Client: What is the target, and where does the binder sit?

Consultant: It is small nuclear ribonucleoprotein E, a eukaryotic spliceosomal Sm protein. A 67-residue minibinder covers a largely hydrophobic helix face and the neighbouring strands and loops. Every binding verdict here rests on predicted structures, so both are computed rather than measured.

Client: The target sequence is: MAYLGQGQKVQKVMVQPINLIFRYLQNRSRIQVWLYEQVNMRIEGCIIGFDEYMNLVLDDAEEIHSKTKSRKQLGRIMLKGDNITLLQSVSN

The starting binder, whose positions every substitution refers to, is: PPGPPLEVTPEQAREGGAAAYLALLREKYRRDIKAERPGISDADASRLVEARVFAFLERVEEIAFNN

The two are predicted to dock like this:
């Protein structure tokens, strides 16, 4: 409520992305994860944790193969932050 | 050697959000930097802390953006 005016242009732009990830974490949002040099497969799951290297812990995770459209259940996994190119929420 | 990565859980996210996490992260970075360079001045340590925070936020921005 009294948060307006703090670190206006540059700092707000940099902080908005982390607020989005915190919202995903708070809501246990299901997200889809793109990986470097992996065009045939994505990982999807509910985010339940991360660290400062953007290593992610996903619950109810699935491996999604783009060509076959098949999904493989992975359970709870950790993804190394170095491999992540993009996170995206999955619409309910 | 740096300490363990600073993790965040759904509970921490609901309690204090990004601001609380960043405050803890700054404290961790300061400890790590002083352990690596015990003679570092407070001013130089603070400069390195903020550089690390900026790099973290850049990484987050790079990967966390669309829906």
């Amino acid at each position: 409520m009294a948060y307006l005016g703090q670190g206006q242009k540059v700092q707000k732009v940099m902080v908005q992305p982390i607020n989005l990830i915190f919202r995903y974490l708070q809501n246990r949002s299901r997200i889809q994860v793109w990986l470097y040099e992996q065009v045939n497969m994505r990982i999807e799951g509910c985010i339940i944790g991360f660290d400062e290297y953007m290593n992610l812990v996903l619950d109810d995770a699935e491996e999604i193969h783009s060509k076959t459209k098949s999904r493989k259940q992975l359970g709870r996994i950790m993804l190394k932050g170095d491999n992540i190119t993009l996170l995206q929420s999955v619409s309910n | 050697p740096p300490g363990p990565p600073l993790e965040v859980t759904p509970e921490q996210a609901r309690e204090g959000g990004a601001a609380a996490y960043l405050a803890l992260l700054r404290e961790k970075y300061r400890r790590d930097i002083k352990a690596e360079r015990p003679g570092i001045s407070d001013a130089d340590a603070s400069r390195l802390v903020e550089a690390r925070v900026f790099a973290f936020l850049e990484r987050v921005e790079e990967i966390a953006f669309n829906n």

In the first round, does A to K at position 13 with Y to N at position 21 bind less well than the start?

Consultant: Yes, less well, as predicted. Binder A13 nestles against target F22 and L25, whereas lysine finds no steady partner. Binder Y21 meets target F22 and F50 and hydrogen-bonds to the E52 backbone; asparagine keeps only F22 and bonds to target N19 as the pose shifts. Lost hydrophobic cover probably matters.

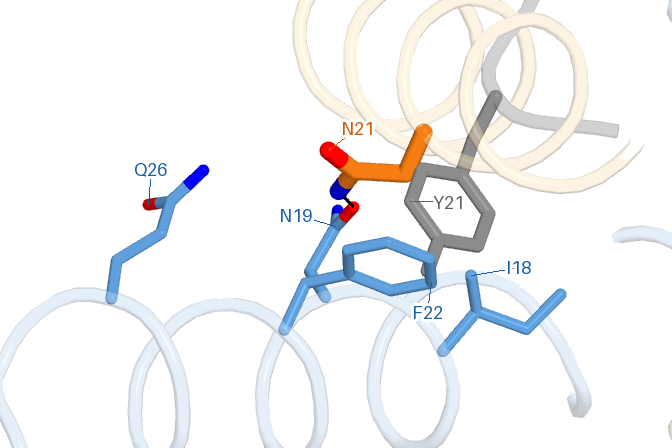
Y to N at position 21 near target N19 and F22, with the old side chain gray, the new orange and target residues blue. These views use one predicted model apiece and draw its polar contacts as dashes; the discussion ignores those that don't recur across predictions.

Client: What is your verdict on A to W at position 18 with R to L at position 59: help, hindrance or neither?

Consultant: A large predicted hindrance, leaving no reliable placement. Binder A18 fits against target I18 and F22, where tryptophan may be too bulky. Leucine also cannot reproduce binder R59's hydrogen bonds to the target backbone at G81 and I84.

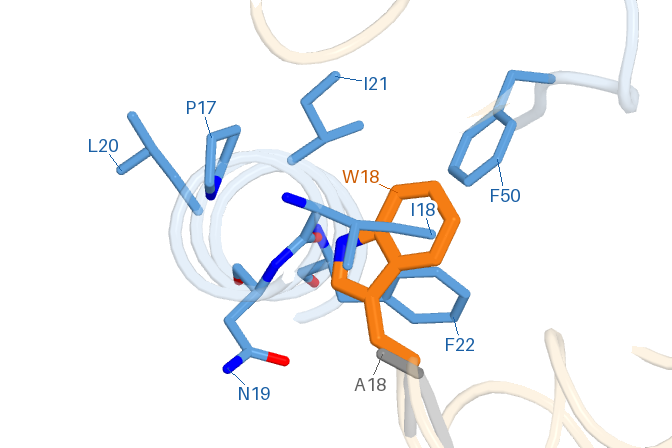
A to W at position 18, near target I18 and F22.

Client: Is binding gained or reduced with V to L at position 8 and R to S at position 59?

Consultant: Greatly reduced, in the model. Binder V8 contacts target F22, L25 and F50, pairing backbones with F50; leucine retains only F22. Serine loses the arginine's hydrogen bonds and merely grazes target E52 and M54.

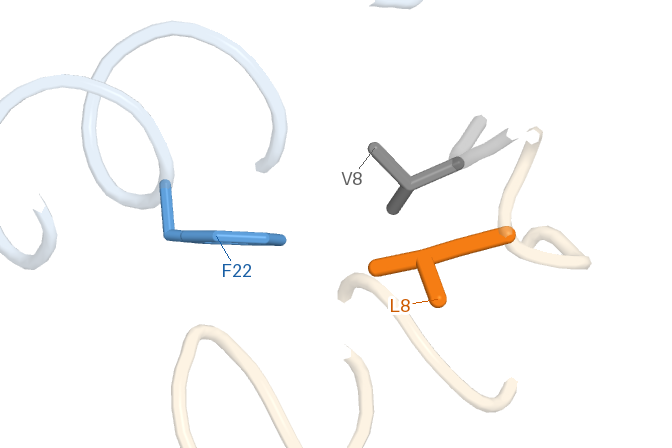
V to L at position 8, beside target F22.

Client: Does A to G at position 20 with N to Q at position 67 bind less well than the running best?

Consultant: No, it is predicted to bind better, and becomes the running best. Binder position 20 has no steady contact either way. Binder N67 only brushes target Y24, Q88 and S89, while the longer glutamine rests on target L86. Reach may help, though neither substitution is tested alone.

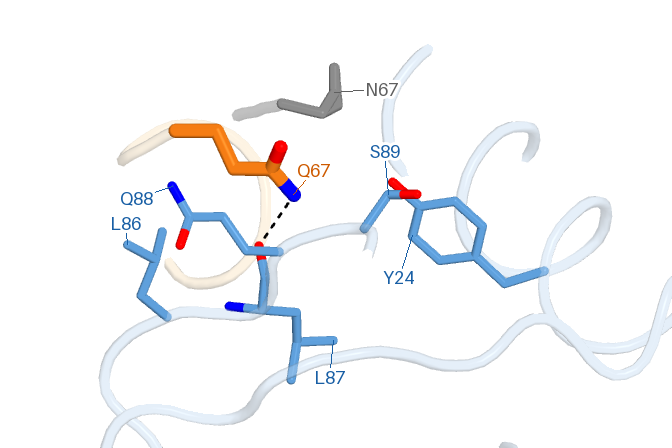
N to Q at position 67, near target Y24, L86 and Q88.

Client: Does G to M at position 17 with R to V at position 59 help or hinder?

Consultant: It hinders predicted binding severely, and no dependable pose emerges. In the running best, binder G17 just grazes target F22, and binder R59 now only brushes target D82, so lost contacts explain little.

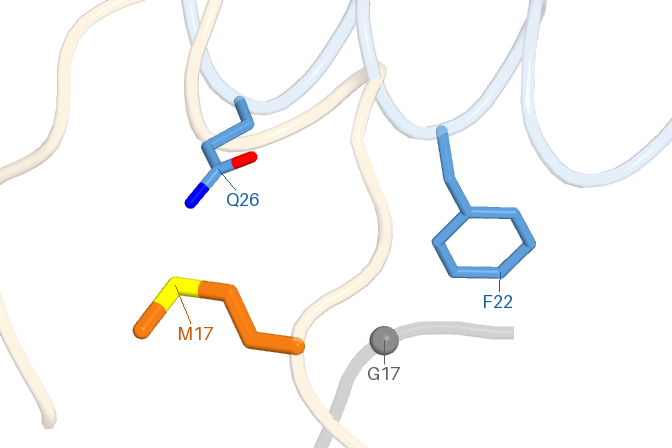
G to M at position 17, near target F22 and Q26.

Client: Is binding gained or reduced with G to I at position 17 and E to K at position 62?

Consultant: Sharply reduced, by prediction. These positions still only skim target F22 and T85, respectively. Elsewhere, binder L6 and Y21 each lose a hydrogen bond to the target's E52 backbone, suggesting an indirect disturbance.

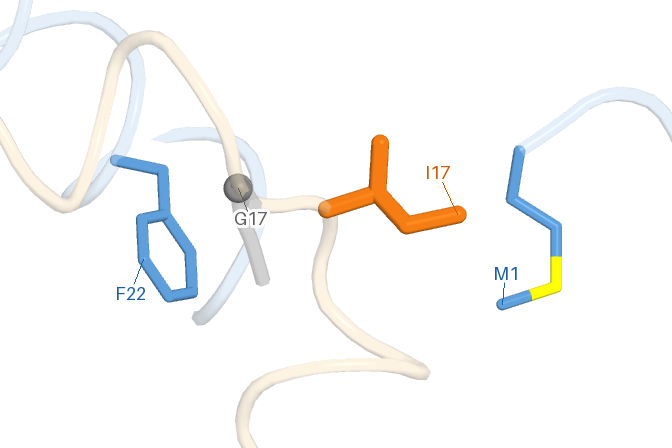
G to I at position 17, near target M1 and F22.

Client: Does L to F at position 6 with E to R at position 58 bind less well?

Consultant: Yes, far less well, as modelled. Binder L6 hydrogen-bonds through its backbone to target E52; phenylalanine instead lies against target V57 and M78, apparently drawing the loop out of place. Binder position 58 has no steady contact before or after.

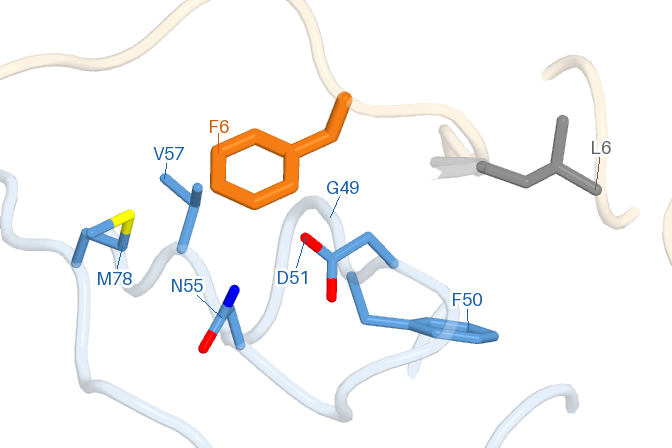
L to F at position 6, near target V57 and M78.

Client: Your verdict on G to M at position 17 with I to W at position 63?

Consultant: A major computed hindrance, with no trustworthy pose. Binder I63 sits among target M54, I84 and L87, a hydrophobic patch that tryptophan may overfill. Methionine could also crowd target F22.

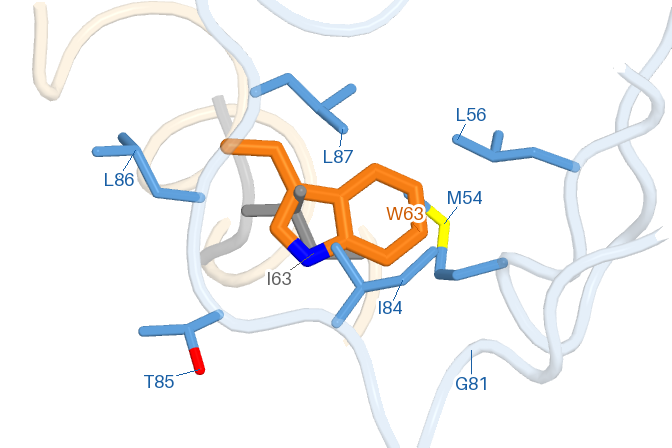
I to W at position 63, among target M54, I84 and L87.

Client: Is binding gained or reduced with R to L at position 59 and E to K at position 61?

Consultant: Predicted binding is much reduced, and the placement becomes uncertain. Binder R59 lightly touches target D82, and binder E61 leans on target P17. Altered charges may matter, but these contacts don't settle the cause.

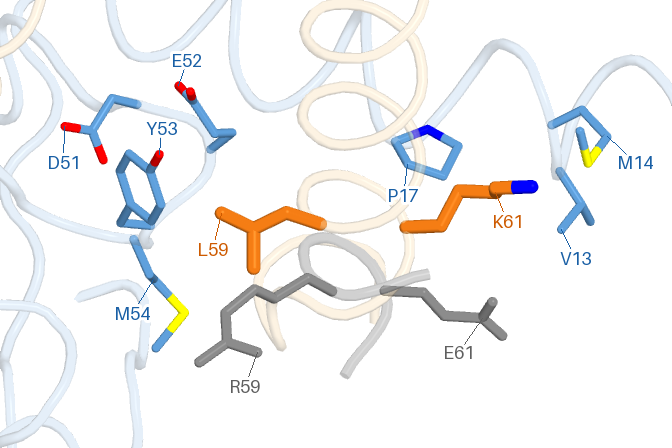
R to L at position 59 and E to K at position 61, with target P17, E52 and M54.

Client: Does G to Y at position 17 with E to V at position 58 bind less well?

Consultant: Yes, the model has it far weaker, without a credible pose. Binder E58 has no steady contact to lose. Tyrosine may crowd target F22, or valine, a poor helix former, may unsettle the binder's third helix.

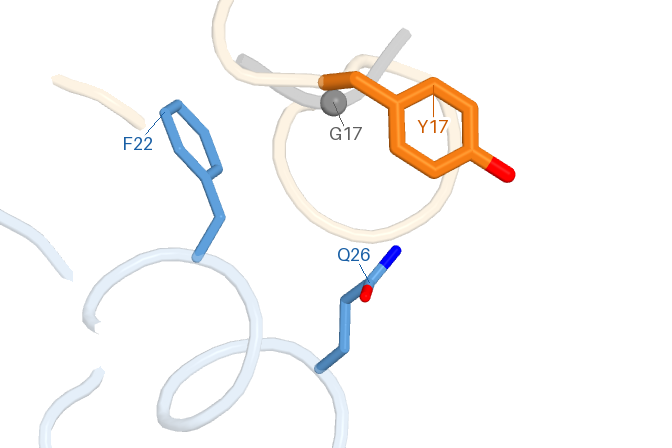
G to Y at position 17, near target F22 and Q26.

Client: Is E to Q at position 62 with F to G at position 65 a help, a hindrance or neither?

Consultant: A predicted help, so both join the running best. Glutamine skims target T85 as glutamate does. Binder F65 has no steady partner by now, and glycine just brushes target P17. The contacts don't explain the gain; shedding a charge or an idle aromatic ring might.

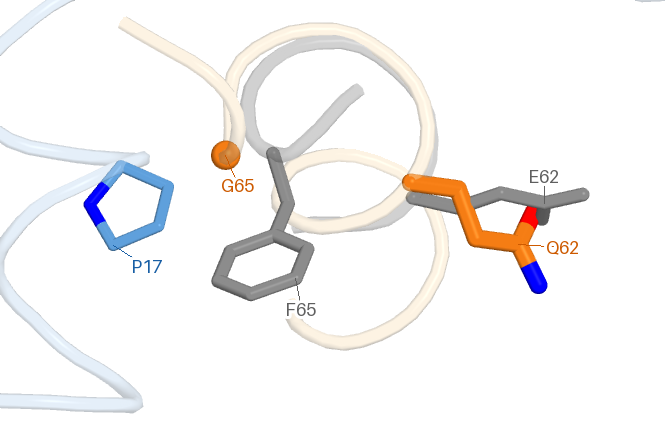
F to G at position 65 and E to Q at position 62, with target P17.

Client: Is binding gained or reduced with E to M at position 11 and L to V at position 57?

Consultant: Heavily reduced, in the prediction. Uncharged methionine forfeits binder E11's salt bridge to target R28. Binder L57 presses against target I18, whereas the shorter valine hardly reaches target M14. Either loss could be responsible.

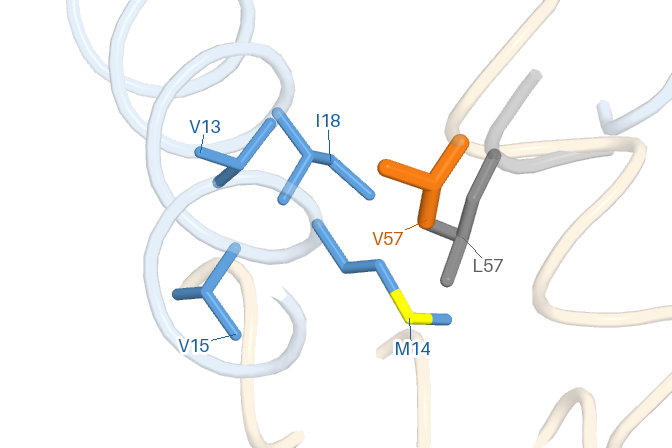
L to V at position 57, near target M14 and I18.

Client: Does V to Y at position 8 with G to V at position 17 bind less well?

Consultant: Yes, much weaker binding is expected, with no clear pose. Tyrosine may not fit binder V8's niche among target F22, L25 and F50. Valine adds bulk near target F22 and Q26 and may restrict the binder's loop.

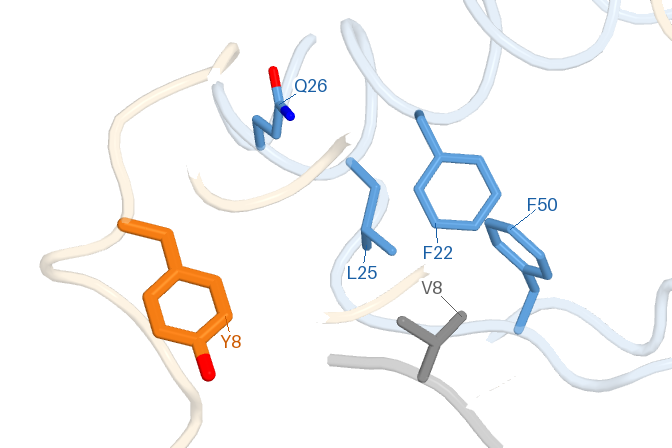
V to Y at position 8, near target F22, L25 and F50.

Client: How would you judge L to K at position 6 with Y to L at position 21?

Consultant: A large hindrance in the model, leaving the placement unresolved. Leucine lacks binder Y21's ring against target F22 and its hydroxyl for the target's E52 backbone. Binder L6 bonds to that same residue through its backbone, so lysine's role is less clear.

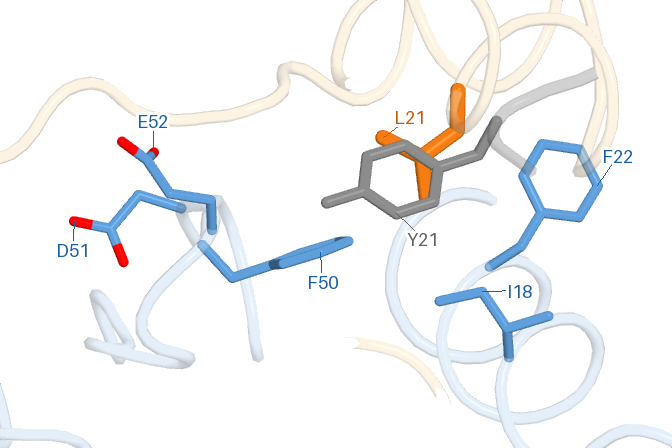
Y to L at position 21, near target F22 and E52.

Client: Is binding gained or reduced with R to L at position 59 and I to N at position 63?

Consultant: Greatly reduced, as computed, with no convincing pose. In this running best, binder R59 again hydrogen-bonds to the target backbone at G81 and I84, which leucine's side chain cannot do. Polar asparagine probably suits target M54, I84 and L87 less well than isoleucine.

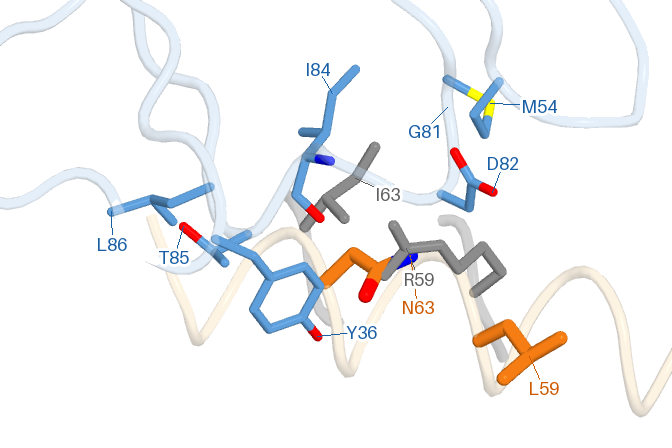
I to N at position 63 and R to L at position 59, near target M54, G81 and I84.

Client: Does V to I at position 8 with Q to S at position 67 bind less well?

Consultant: Yes, less well, by prediction. Isoleucine keeps valine's contacts. Binder Q67 now lies against target L20 and Q88 and hydrogen-bonds to target Y24 and the L87 backbone. The shorter serine holds none of these, making it the likelier cause.

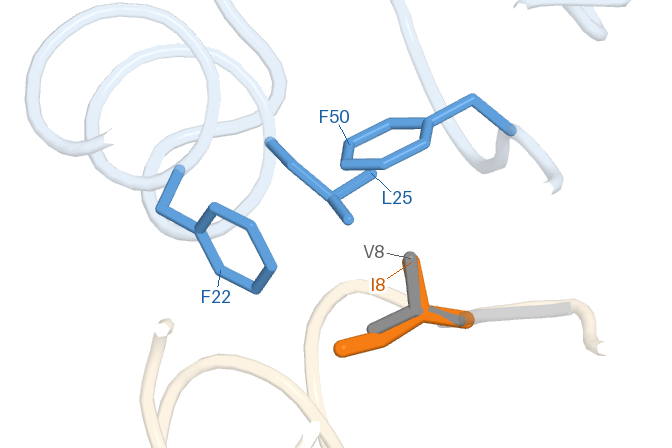
V to I at position 8, against target F22, L25 and F50.

Client: Which design comes out best overall?

Consultant: The one from round eleven, carrying A to G at position 20, E to Q at position 62, F to G at position 65 and N to Q at position 67. It is predicted to bind far better than the start, with a confidently modelled interface.

Its sequence is: PPGPPLEVTPEQAREGGAAGYLALLREKYRRDIKAERPGISDADASRLVEARVFAFLERVEQIAGNQ

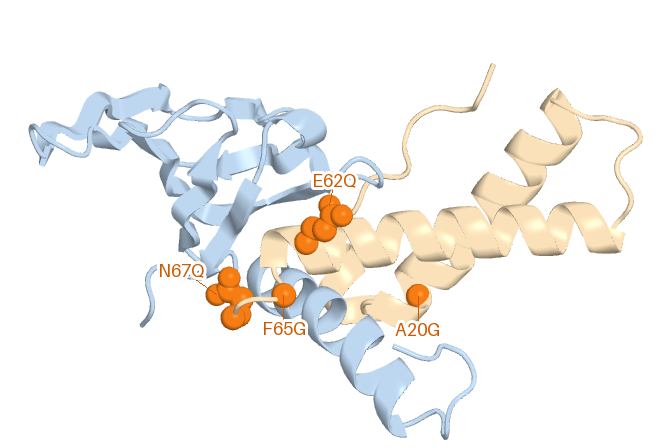
The whole final complex, with the target pale blue, the binder pale orange and side chains that differ from the start as orange spheres.

Client: What does this target want from a binder?

Consultant: Substitutions come in pairs here, so individual preferences are inferences. The predictions favor compact binder residues V8, A13 and A18, plus aromatic Y21, around target F22. They favor aliphatic binder L57 on target I18, and binder I63 among target M54, I84 and L87.

Around that hydrophobic core, they favor backbone pairing from binder L6 and V8 to target E52 and F50, an acid at binder position 11 facing target R28, and long hydrogen-bonding side chains at binder R59 and Q67. They argue against enlarging binder G17, placing big aromatics at binder positions 6, 8, 18 or 63, and shortening the side chains that make those polar contacts.